Side-chain choices in an antibody against a bacterial sulfur carrier

The target is the sulfur carrier subunit of bacterial molybdopterin synthase. The site is a patch of hydrophobic strand and loop residues with polar and charged side chains around it, and the binder is an antibody Fv. Every statement about binding here is inferred from predicted structures, with nothing measured.

Target sequence: MKIFLKYFSIYRDRFQKEEATRDYPSASSIKEIFLSHFQEGEDVEKFLKYTRFAVNAEFVPIETILNEGDELVFIPPVSGG

Starting design: VH: EVQLVESGGGLVQPGGSLRLSCAASGFTVSNSAMSWVRQAPGKGLEWVSVIYTRGSIHYADSVKGRFTISRHNSKNTLYLQMNSLRAEDTAVYYCARTLLLGLVWGQGTTVTVSS VL: DIVMTQSPSFLSASVGDRVTITCRASQGITDILAWYQQKPGKAPKLLIYAGDDLQSGVPSRFSGSGSGTEFTLTISSLQPEDFATYYCQQGGDDPPWTFGQGTKLEIK

This is the structural model for those sequences.
Amino acid sequence: MKIFLKYFSIYRDRFQKEEATRDYPSASSIKEIFLSHFQEGEDVEKFLKYTRFAVNAEFVPIETILNEGDELVFIPPVSGG
Amino acid sequence: EVQLVESGGGLVQPGGSLRLSCAASGFTVSNSAMSWVRQAPGKGLEWVSVIYTRGSIHYADSVKGRFTISRHNSKNTLYLQMNSLRAEDTAVYYCARTLLLGLVWGQGTTVTVSS
Amino acid sequence: DIVMTQSPSFLSASVGDRVTITCRASQGITDILAWYQQKPGKAPKLLIYAGDDLQSGVPSRFSGSGSGTEFTLTISSLQPEDFATYYCQQGGDDPPWTFGQGTKLEIK
């Protein structure tokens, strides 16, 4: 399943790119895709707590199952938060 | 290459109706959020409506109840049905591919609502 | 609705000048803010997305900065083709997505 990823703000800086195209297993959730961006043993709990997610420009729950060709964006918290 | 070509604009009297069309190429309309954005003569930009890939639809308060956004997936076309038109609906109407990080615009079609 | 207020609404400048346009949100927004350029009779064109990311094909003299409630568009050395109207747009939440009122940039 091909997914288009866009990175901005802290995620662009963290992953050192503005975009990626990645393949994931069919029926992958946003949570699975998001966690695949972190190394084993990383403390991801704050990222999971404060990050919002958008698929094809629509804000959706982290449990959302993606489809072929979807665009996924990780939305960091509002500045000052 | 992504292209969006609007059509269906024209002159119409107050209370009348028009249907705008937006023919898309270079991408599949059903796989993208799509919007209409308008610009009154000499004025700024106003978002009008969006249809998301999952079927959710939103309207600006100024058009809610009068305008209907829809798409025909096999024709790769977005529509805006405009009813009960008012003078303040006079604008250039743009079709836009709606990406979270920005809009990709068509060239616009002009709607004039005048007696 | 989040109100976006641009400053200035009108700006007169010369070729080679450094120009700054400010966009202020009525409440804190994510950094998902876009800047568009519009020339007369043309559709808007995306310049900057996510507050500071340059759209492909846009000259490097354009830059964006800011976060929260205040964002800026800077043109480091104004060129003849840069005389246009500029709009910001907030897009980091559910609709409605609102635009600034525009800044018309004219030749001095």

Numbering runs sequentially along each chain. Antibody residues are marked VH or VL, and unmarked residues belong to the target. At the start, VH Leu100 lies against Ala54, Ala57, Phe59, Val73 and Ile75, VH Thr53 hydrogen-bonds to Asn56, and VL aspartates pair with Arg12 and Arg52. Each candidate is made from, and compared with, the best design so far, called the parent.

The first candidate has valine in place of VH Tyr52 and glutamine in place of both VH Arg54 and VL Ile32. The tyrosine rests on Ala57 and Glu58, the arginine hydrogen-bonds to the Ile65 backbone, and the isoleucine touches Phe8 and Ile75. Predicted affinity falls sharply. No reliable pose emerges, and the loss cannot be assigned to any one replacement.

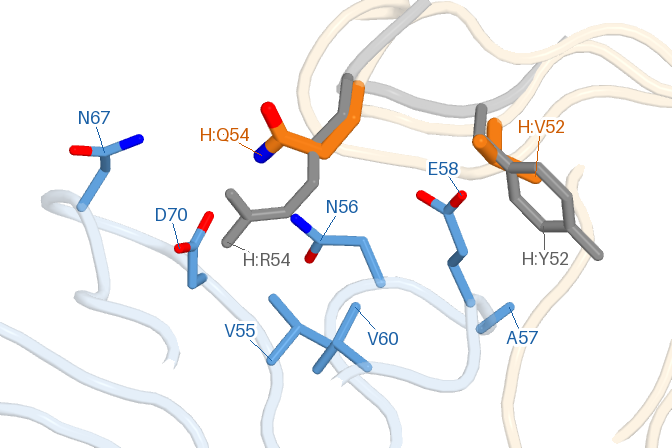
Glutamine at VH 54 and valine at VH 52, overlaid on the parent's pose near Ala57, Glu58 and Asp70, with old side chains gray, new ones orange and target residues blue. Only one of the repeated predictions is pictured each time, with dashes for its possible hydrogen bonds; a bond that most other predictions lack is treated as absent in the text.

Next comes lysine in place of VH Arg54, the partner of the Ile65 backbone. This candidate is predicted to bind far worse and cannot be placed with confidence. Since lysine keeps the charge, the position probably depends on arginine's reach or its several hydrogen-bond donors.

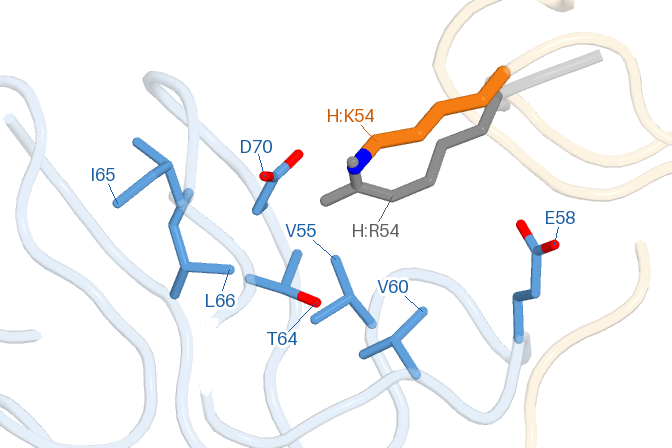
Lysine in place of VH Arg54, with Glu58, Ile65 and Asp70.

Tryptophan in place of VL Asp52 alters a residue that forms a salt bridge with Arg12. The modelled interaction gets stronger, and this candidate becomes the parent. The tryptophan only grazes Arg12, so contacts do not explain the gain. The bridge may be dispensable because VL Asp53 also pairs with that arginine.

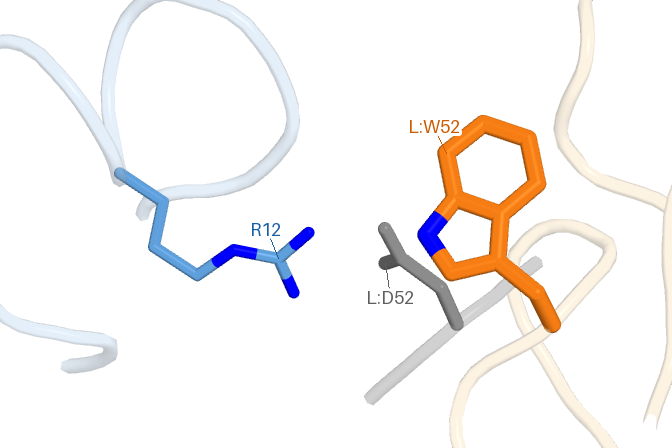
Tryptophan in place of VL Asp52, with Arg12.

Leucine in place of VH Ala33 enlarges a side chain that brushes Asn56 and Ala57. The candidate scores far below the parent, with no dependable pose. There may be too little room for leucine beside this target loop.

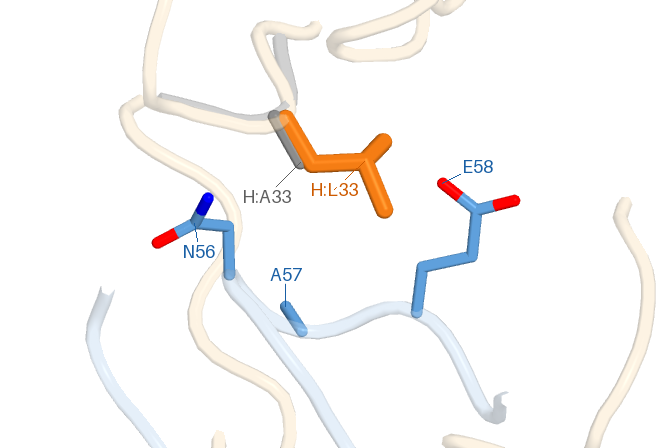
Leucine in place of VH Ala33, with Asn56, Ala57 and Glu58.

Another candidate combines asparagine in place of VH Ser56, glutamate in place of VH Thr98 and serine in place of VL Thr30. The old VH residues skim Glu58 and Ala57 respectively, while VL Thr30 rests on Val78. Predicted affinity falls steeply, and the binding geometry is uncertain. A new negative charge near Glu58 is one possible cause.

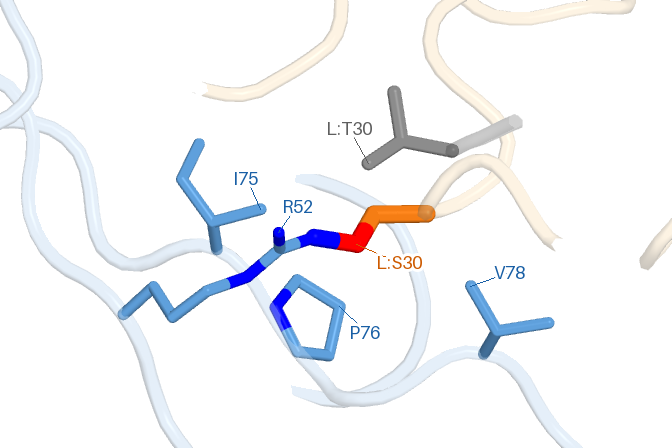
Serine in place of VL Thr30, with Ile75, Pro76 and Val78.

Arginine in place of VH Asn31 comes with lysine in place of VL Asp53, tyrosine in place of VL Gly92 and glycine in place of VL Asp93. In the parent, the asparagine grazes Asn56, the glycine grazes Phe59, and the aspartates pair with Arg12 and Arg52. The candidate is predicted to bind better, and all four replacements carry forward.

VH Arg31 now hydrogen-bonds to the Glu68 backbone, VL Lys53 pairs with Glu18, and VL Tyr92 covers Phe59, Ile75 and Val78. The Arg52 salt bridge disappears, and VH Tyr52 leaves Ala57. Burying more hydrophobic surface plausibly helps, though this comparison isolates no single replacement.

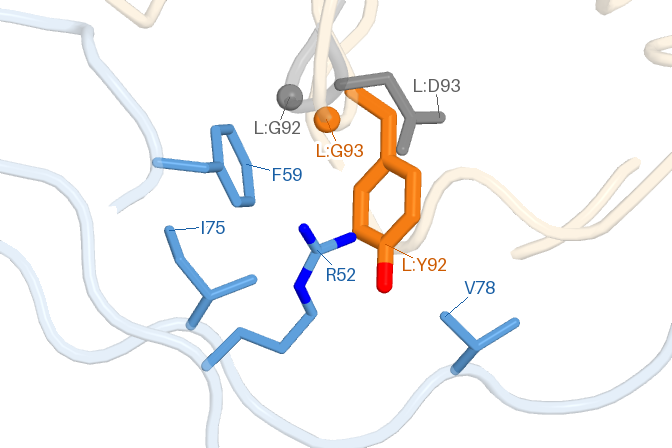
Tyrosine at VL 92 and glycine at VL 93, with Arg52, Phe59, Ile75 and Val78.

Glutamate in place of VL Asp31 lengthens an acid that lies against Phe8. Predicted affinity is about level, so the parent stays. The glutamate keeps Phe8 and forms a salt bridge with Arg12, while VH Arg31 loses its bond to Glu68. These changes may offset each other, or both may matter little.

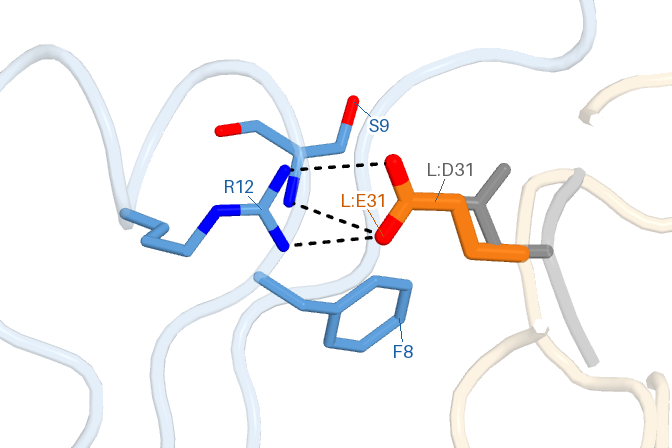
Glutamate in place of VL Asp31, with Phe8, Ser9 and Arg12.

Glutamate in place of VL Asp31 returns with tyrosine in place of VH His58, which has no steady contact, and serine in place of VL Trp52, which brushes Arg12 and Glu18. The candidate scores about even with the parent and is set aside. The glutamate engages Phe8, Ser9 and Arg12, while neither of the other new residues holds a contact. VH Tyr52 regains Ala57 and VH Ser56 bonds to Glu58, showing that added contacts need not raise predicted affinity.

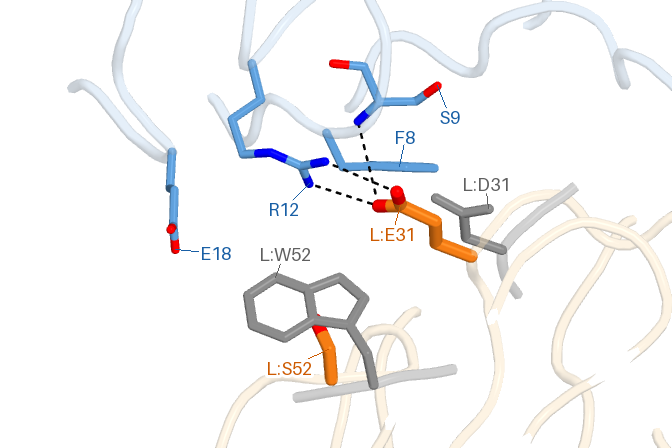
Glutamate at VL 31 and serine at VL 52, with Phe8, Ser9, Arg12 and Glu18.

Serine in place of VL Thr30, now alone, removes a methyl group from a residue touching Val78. The modelled interaction is essentially unchanged, and the parent is kept. Serine hydrogen-bonds to the Pro76 backbone instead, apparently a fair trade. This points suspicion at the VH replacements that accompanied it earlier, although the parent differs.

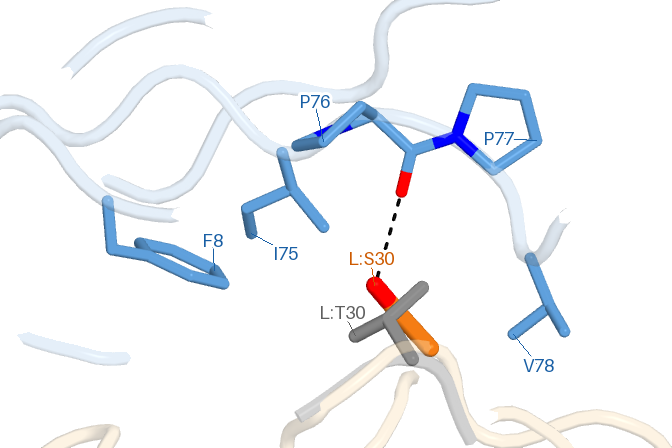
Serine in place of VL Thr30, with Pro76, Pro77 and Val78.

Serine in place of VH Leu100 is joined by aspartate in place of VL Lys53 and lysine in place of VL Gly93. The leucine sits on Ala54, Ala57, Phe59 and Val73, the old lysine pairs with Glu18, and the glycine skims Arg52 and Phe59. The modelled interaction gets much weaker. In a shifted pose, serine bonds to the Ala57 backbone but keeps only the Val73 packing, and the aspartate pairs with Arg12. VL Tyr92 loses Phe59 and Val78. Lost hydrophobic packing is a likely cause, despite new VL contacts with Phe8 and Gly81.

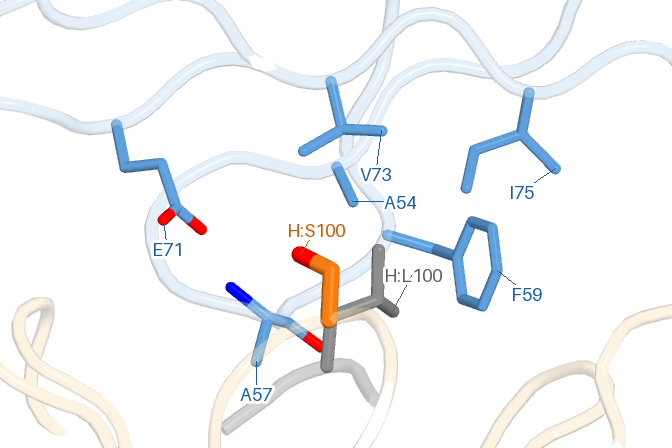
Serine in place of VH Leu100, with Ala54, Ala57, Phe59 and Val73.

Valine in place of VH Leu99 shortens a residue that only just reaches Ala57. Predicted affinity holds steady, and leucine is retained. Valine makes the same faint contact, suggesting a minor role at the interface. Elsewhere, VH Arg31 gains a bond to the Gly69 backbone and VL Tyr92 loses Val78.

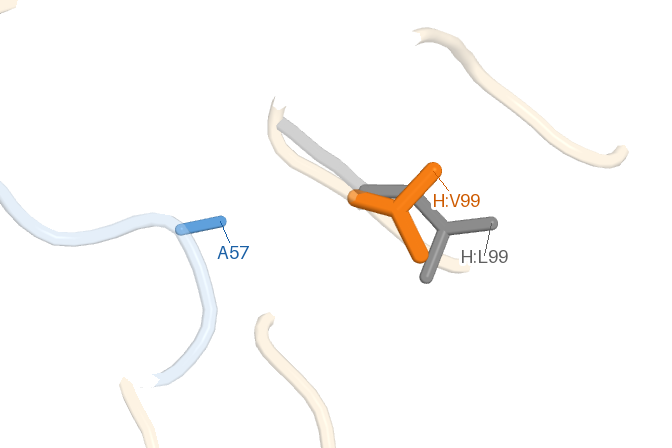
Valine in place of VH Leu99, with Ala57.

That valine replacement next accompanies isoleucine in place of VH Arg54 and glycine in place of VL Tyr92. Here the arginine holds the Ile65 backbone and Asp70, and the tyrosine spans Phe59, Ile75 and Val78. The candidate scores far below the parent and has no trustworthy pose. Because valine alone is tolerated, losing the arginine, the tyrosine or both is probably responsible.

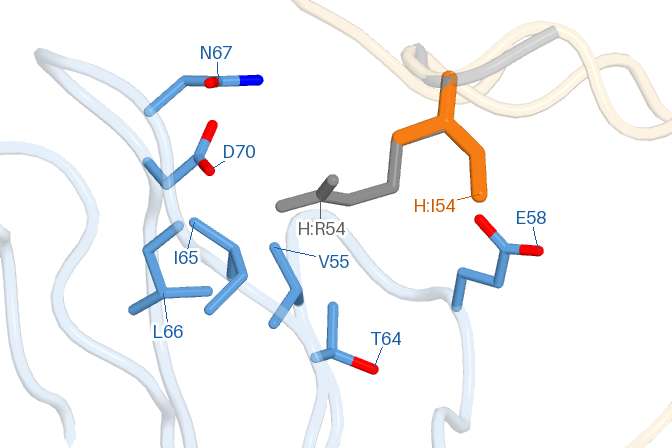
Isoleucine in place of VH Arg54, overlaid on the parent's pose near Ile65 and Asp70.

An all-VH candidate has serine in place of VH Ala33, tyrosine in place of VH Thr53, valine in place of VH Leu99 and isoleucine in place of VH Leu100. The first three old residues meet Asn56 or Ala57, and the last occupies the hydrophobic patch. It is predicted to bind much worse. Serine bonds to the Asn56 backbone and tyrosine reaches Asn67 and Asp70, but the threonine's hydrogen bond is gone, isoleucine misses Ala54, and VL Tyr92 loses Val78. Precise fit may count for more than the added contacts.

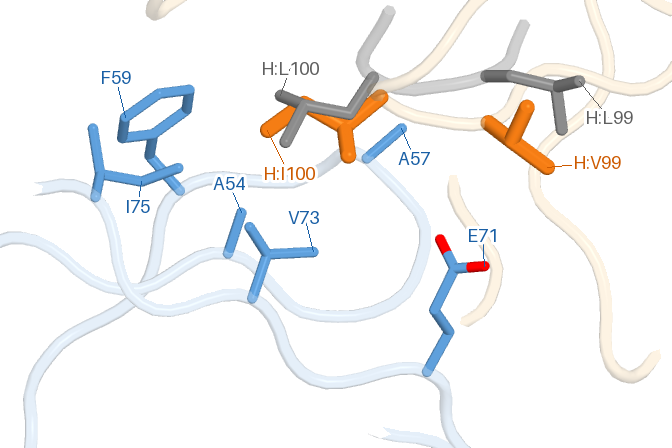
Isoleucine at VH 100 and valine at VH 99, with Ala54, Ala57, Phe59 and Val73.

Serine in place of VL Gly93 adds a small side chain where glycine lightly touches Arg52 and Phe59. Predicted affinity falls. Serine makes the same light contacts, but neighbouring VL Tyr92 comes off Phe59 and Val78 as its backbone bonds to Arg52. Glycine may permit a loop shape that seats the ring.

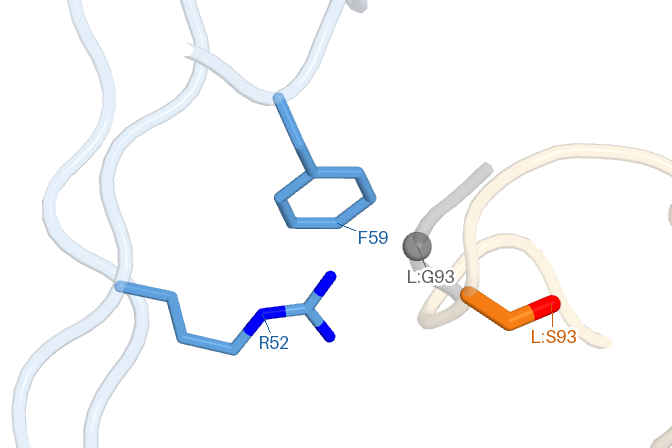
Serine in place of VL Gly93, with Arg52 and Phe59.

Aspartate in place of VL Gly93 puts the starting residue back beside Arg52 and Phe59. The modelled interaction gets weaker. The Arg52 salt bridge returns, yet VL Tyr92 again loses Phe59 and Val78, as in the candidates with serine or lysine here. The ring's packing seems worth more than the charge pair.

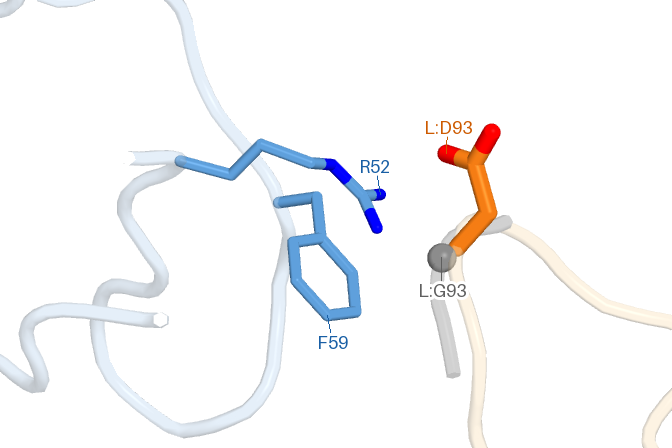
Aspartate in place of VL Gly93, with Arg52 and Phe59.

Lysine in place of VH Ala33 is combined with phenylalanine in place of VH Tyr52, aspartate in place of VH Leu100 and glutamate in place of VL Tyr92. The first two old residues lie along Asn56 to Glu58, and the others cover the patch around Phe59. Predicted affinity falls a long way, leaving no reliable pose. Charged groups are costly to strip of water, so they probably suit this hydrophobic surface poorly.

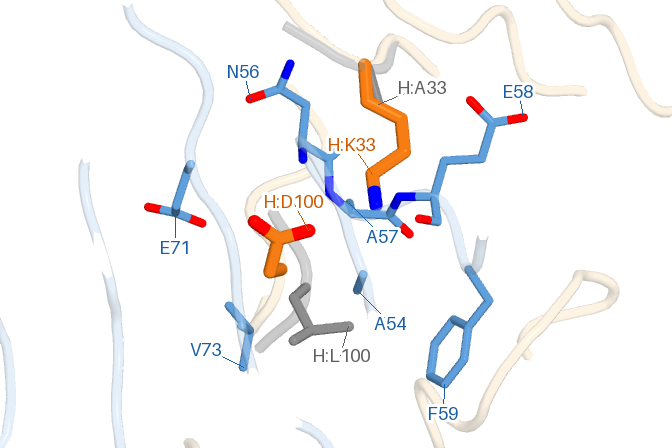
Aspartate at VH 100 and lysine at VH 33, overlaid on the parent's pose near Asn56, Phe59 and Val73.

Tyrosine in place of VH Ser32 comes with valine in place of VH Ser56 and phenylalanine in place of VH Leu101. VH Ser56 grazes Glu58, and the other two have no steady contact. The candidate scores above the parent and succeeds it. Phenylalanine settles against Phe8 and Val73, valine meets Glu58, and tyrosine finds no lasting partner. VH Arg54 switches from Ile65 and Asp70 to a salt bridge with Glu58, and VL Trp52 rests on Arg12. Wider hydrophobic coverage may explain the gain, though the contributions cannot be separated.

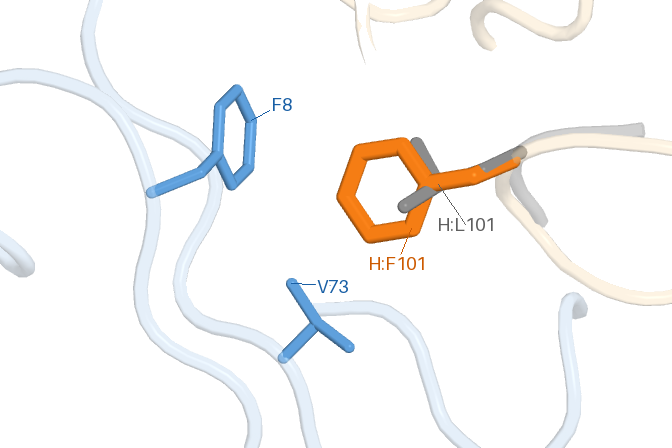
Phenylalanine in place of VH Leu101, with Phe8 and Val73.

This last candidate is the best overall. It has a confidently modelled interface and is predicted to bind far better than the starting design.

Final design: VH: EVQLVESGGGLVQPGGSLRLSCAASGFTVSRYAMSWVRQAPGKGLEWVSVIYTRGVIHYADSVKGRFTISRHNSKNTLYLQMNSLRAEDTAVYYCARTLLFGLVWGQGTTVTVSS VL: DIVMTQSPSFLSASVGDRVTITCRASQGITDILAWYQQKPGKAPKLLIYAGWKLQSGVPSRFSGSGSGTEFTLTISSLQPEDFATYYCQQGYGDPPWTFGQGTKLEIK

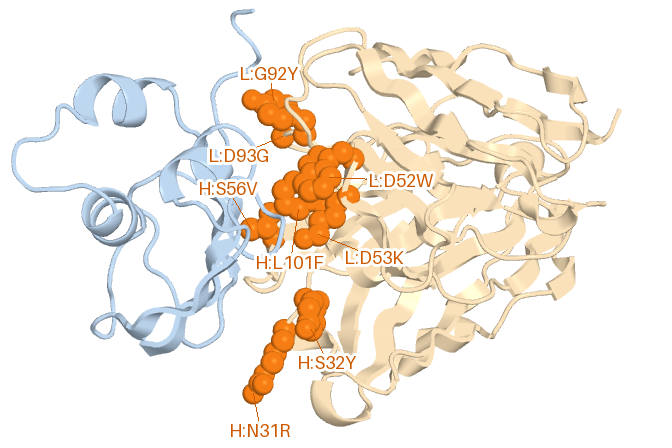
The final complex, with the target pale blue, the antibody pale orange and side chains that differ from the start as orange spheres.

The predictions favor a binder that covers this target's hydrophobic patch with well-fitting nonpolar and aromatic side chains: VH Leu100 on Ala54, Ala57, Phe59 and Val73, VH Phe101 and VL Ile32 around Phe8, and VL Tyr92 on Phe59 and Val78. Around the patch, the best design has VH Thr53 bonded to Asn56, VH Tyr52 and VH Val56 against Glu58, and VL Lys53 paired with Glu18. Support for these comes from modelled contacts and combined replacements. Single replacements give clearer evidence for arginine at VH 54, the small alanine at VH 33, glycine at VL 93 and tryptophan over aspartate at VL 52.

VL 30, VL 31 and VH 99 tolerate conservative changes. The predictions argue against bulk at VH 33, lysine as a stand-in at VH 54 and, less directly, small polar or charged side chains on the hydrophobic patch. They also disfavor gaining a salt bridge at the edge of the site at the cost of aromatic packing.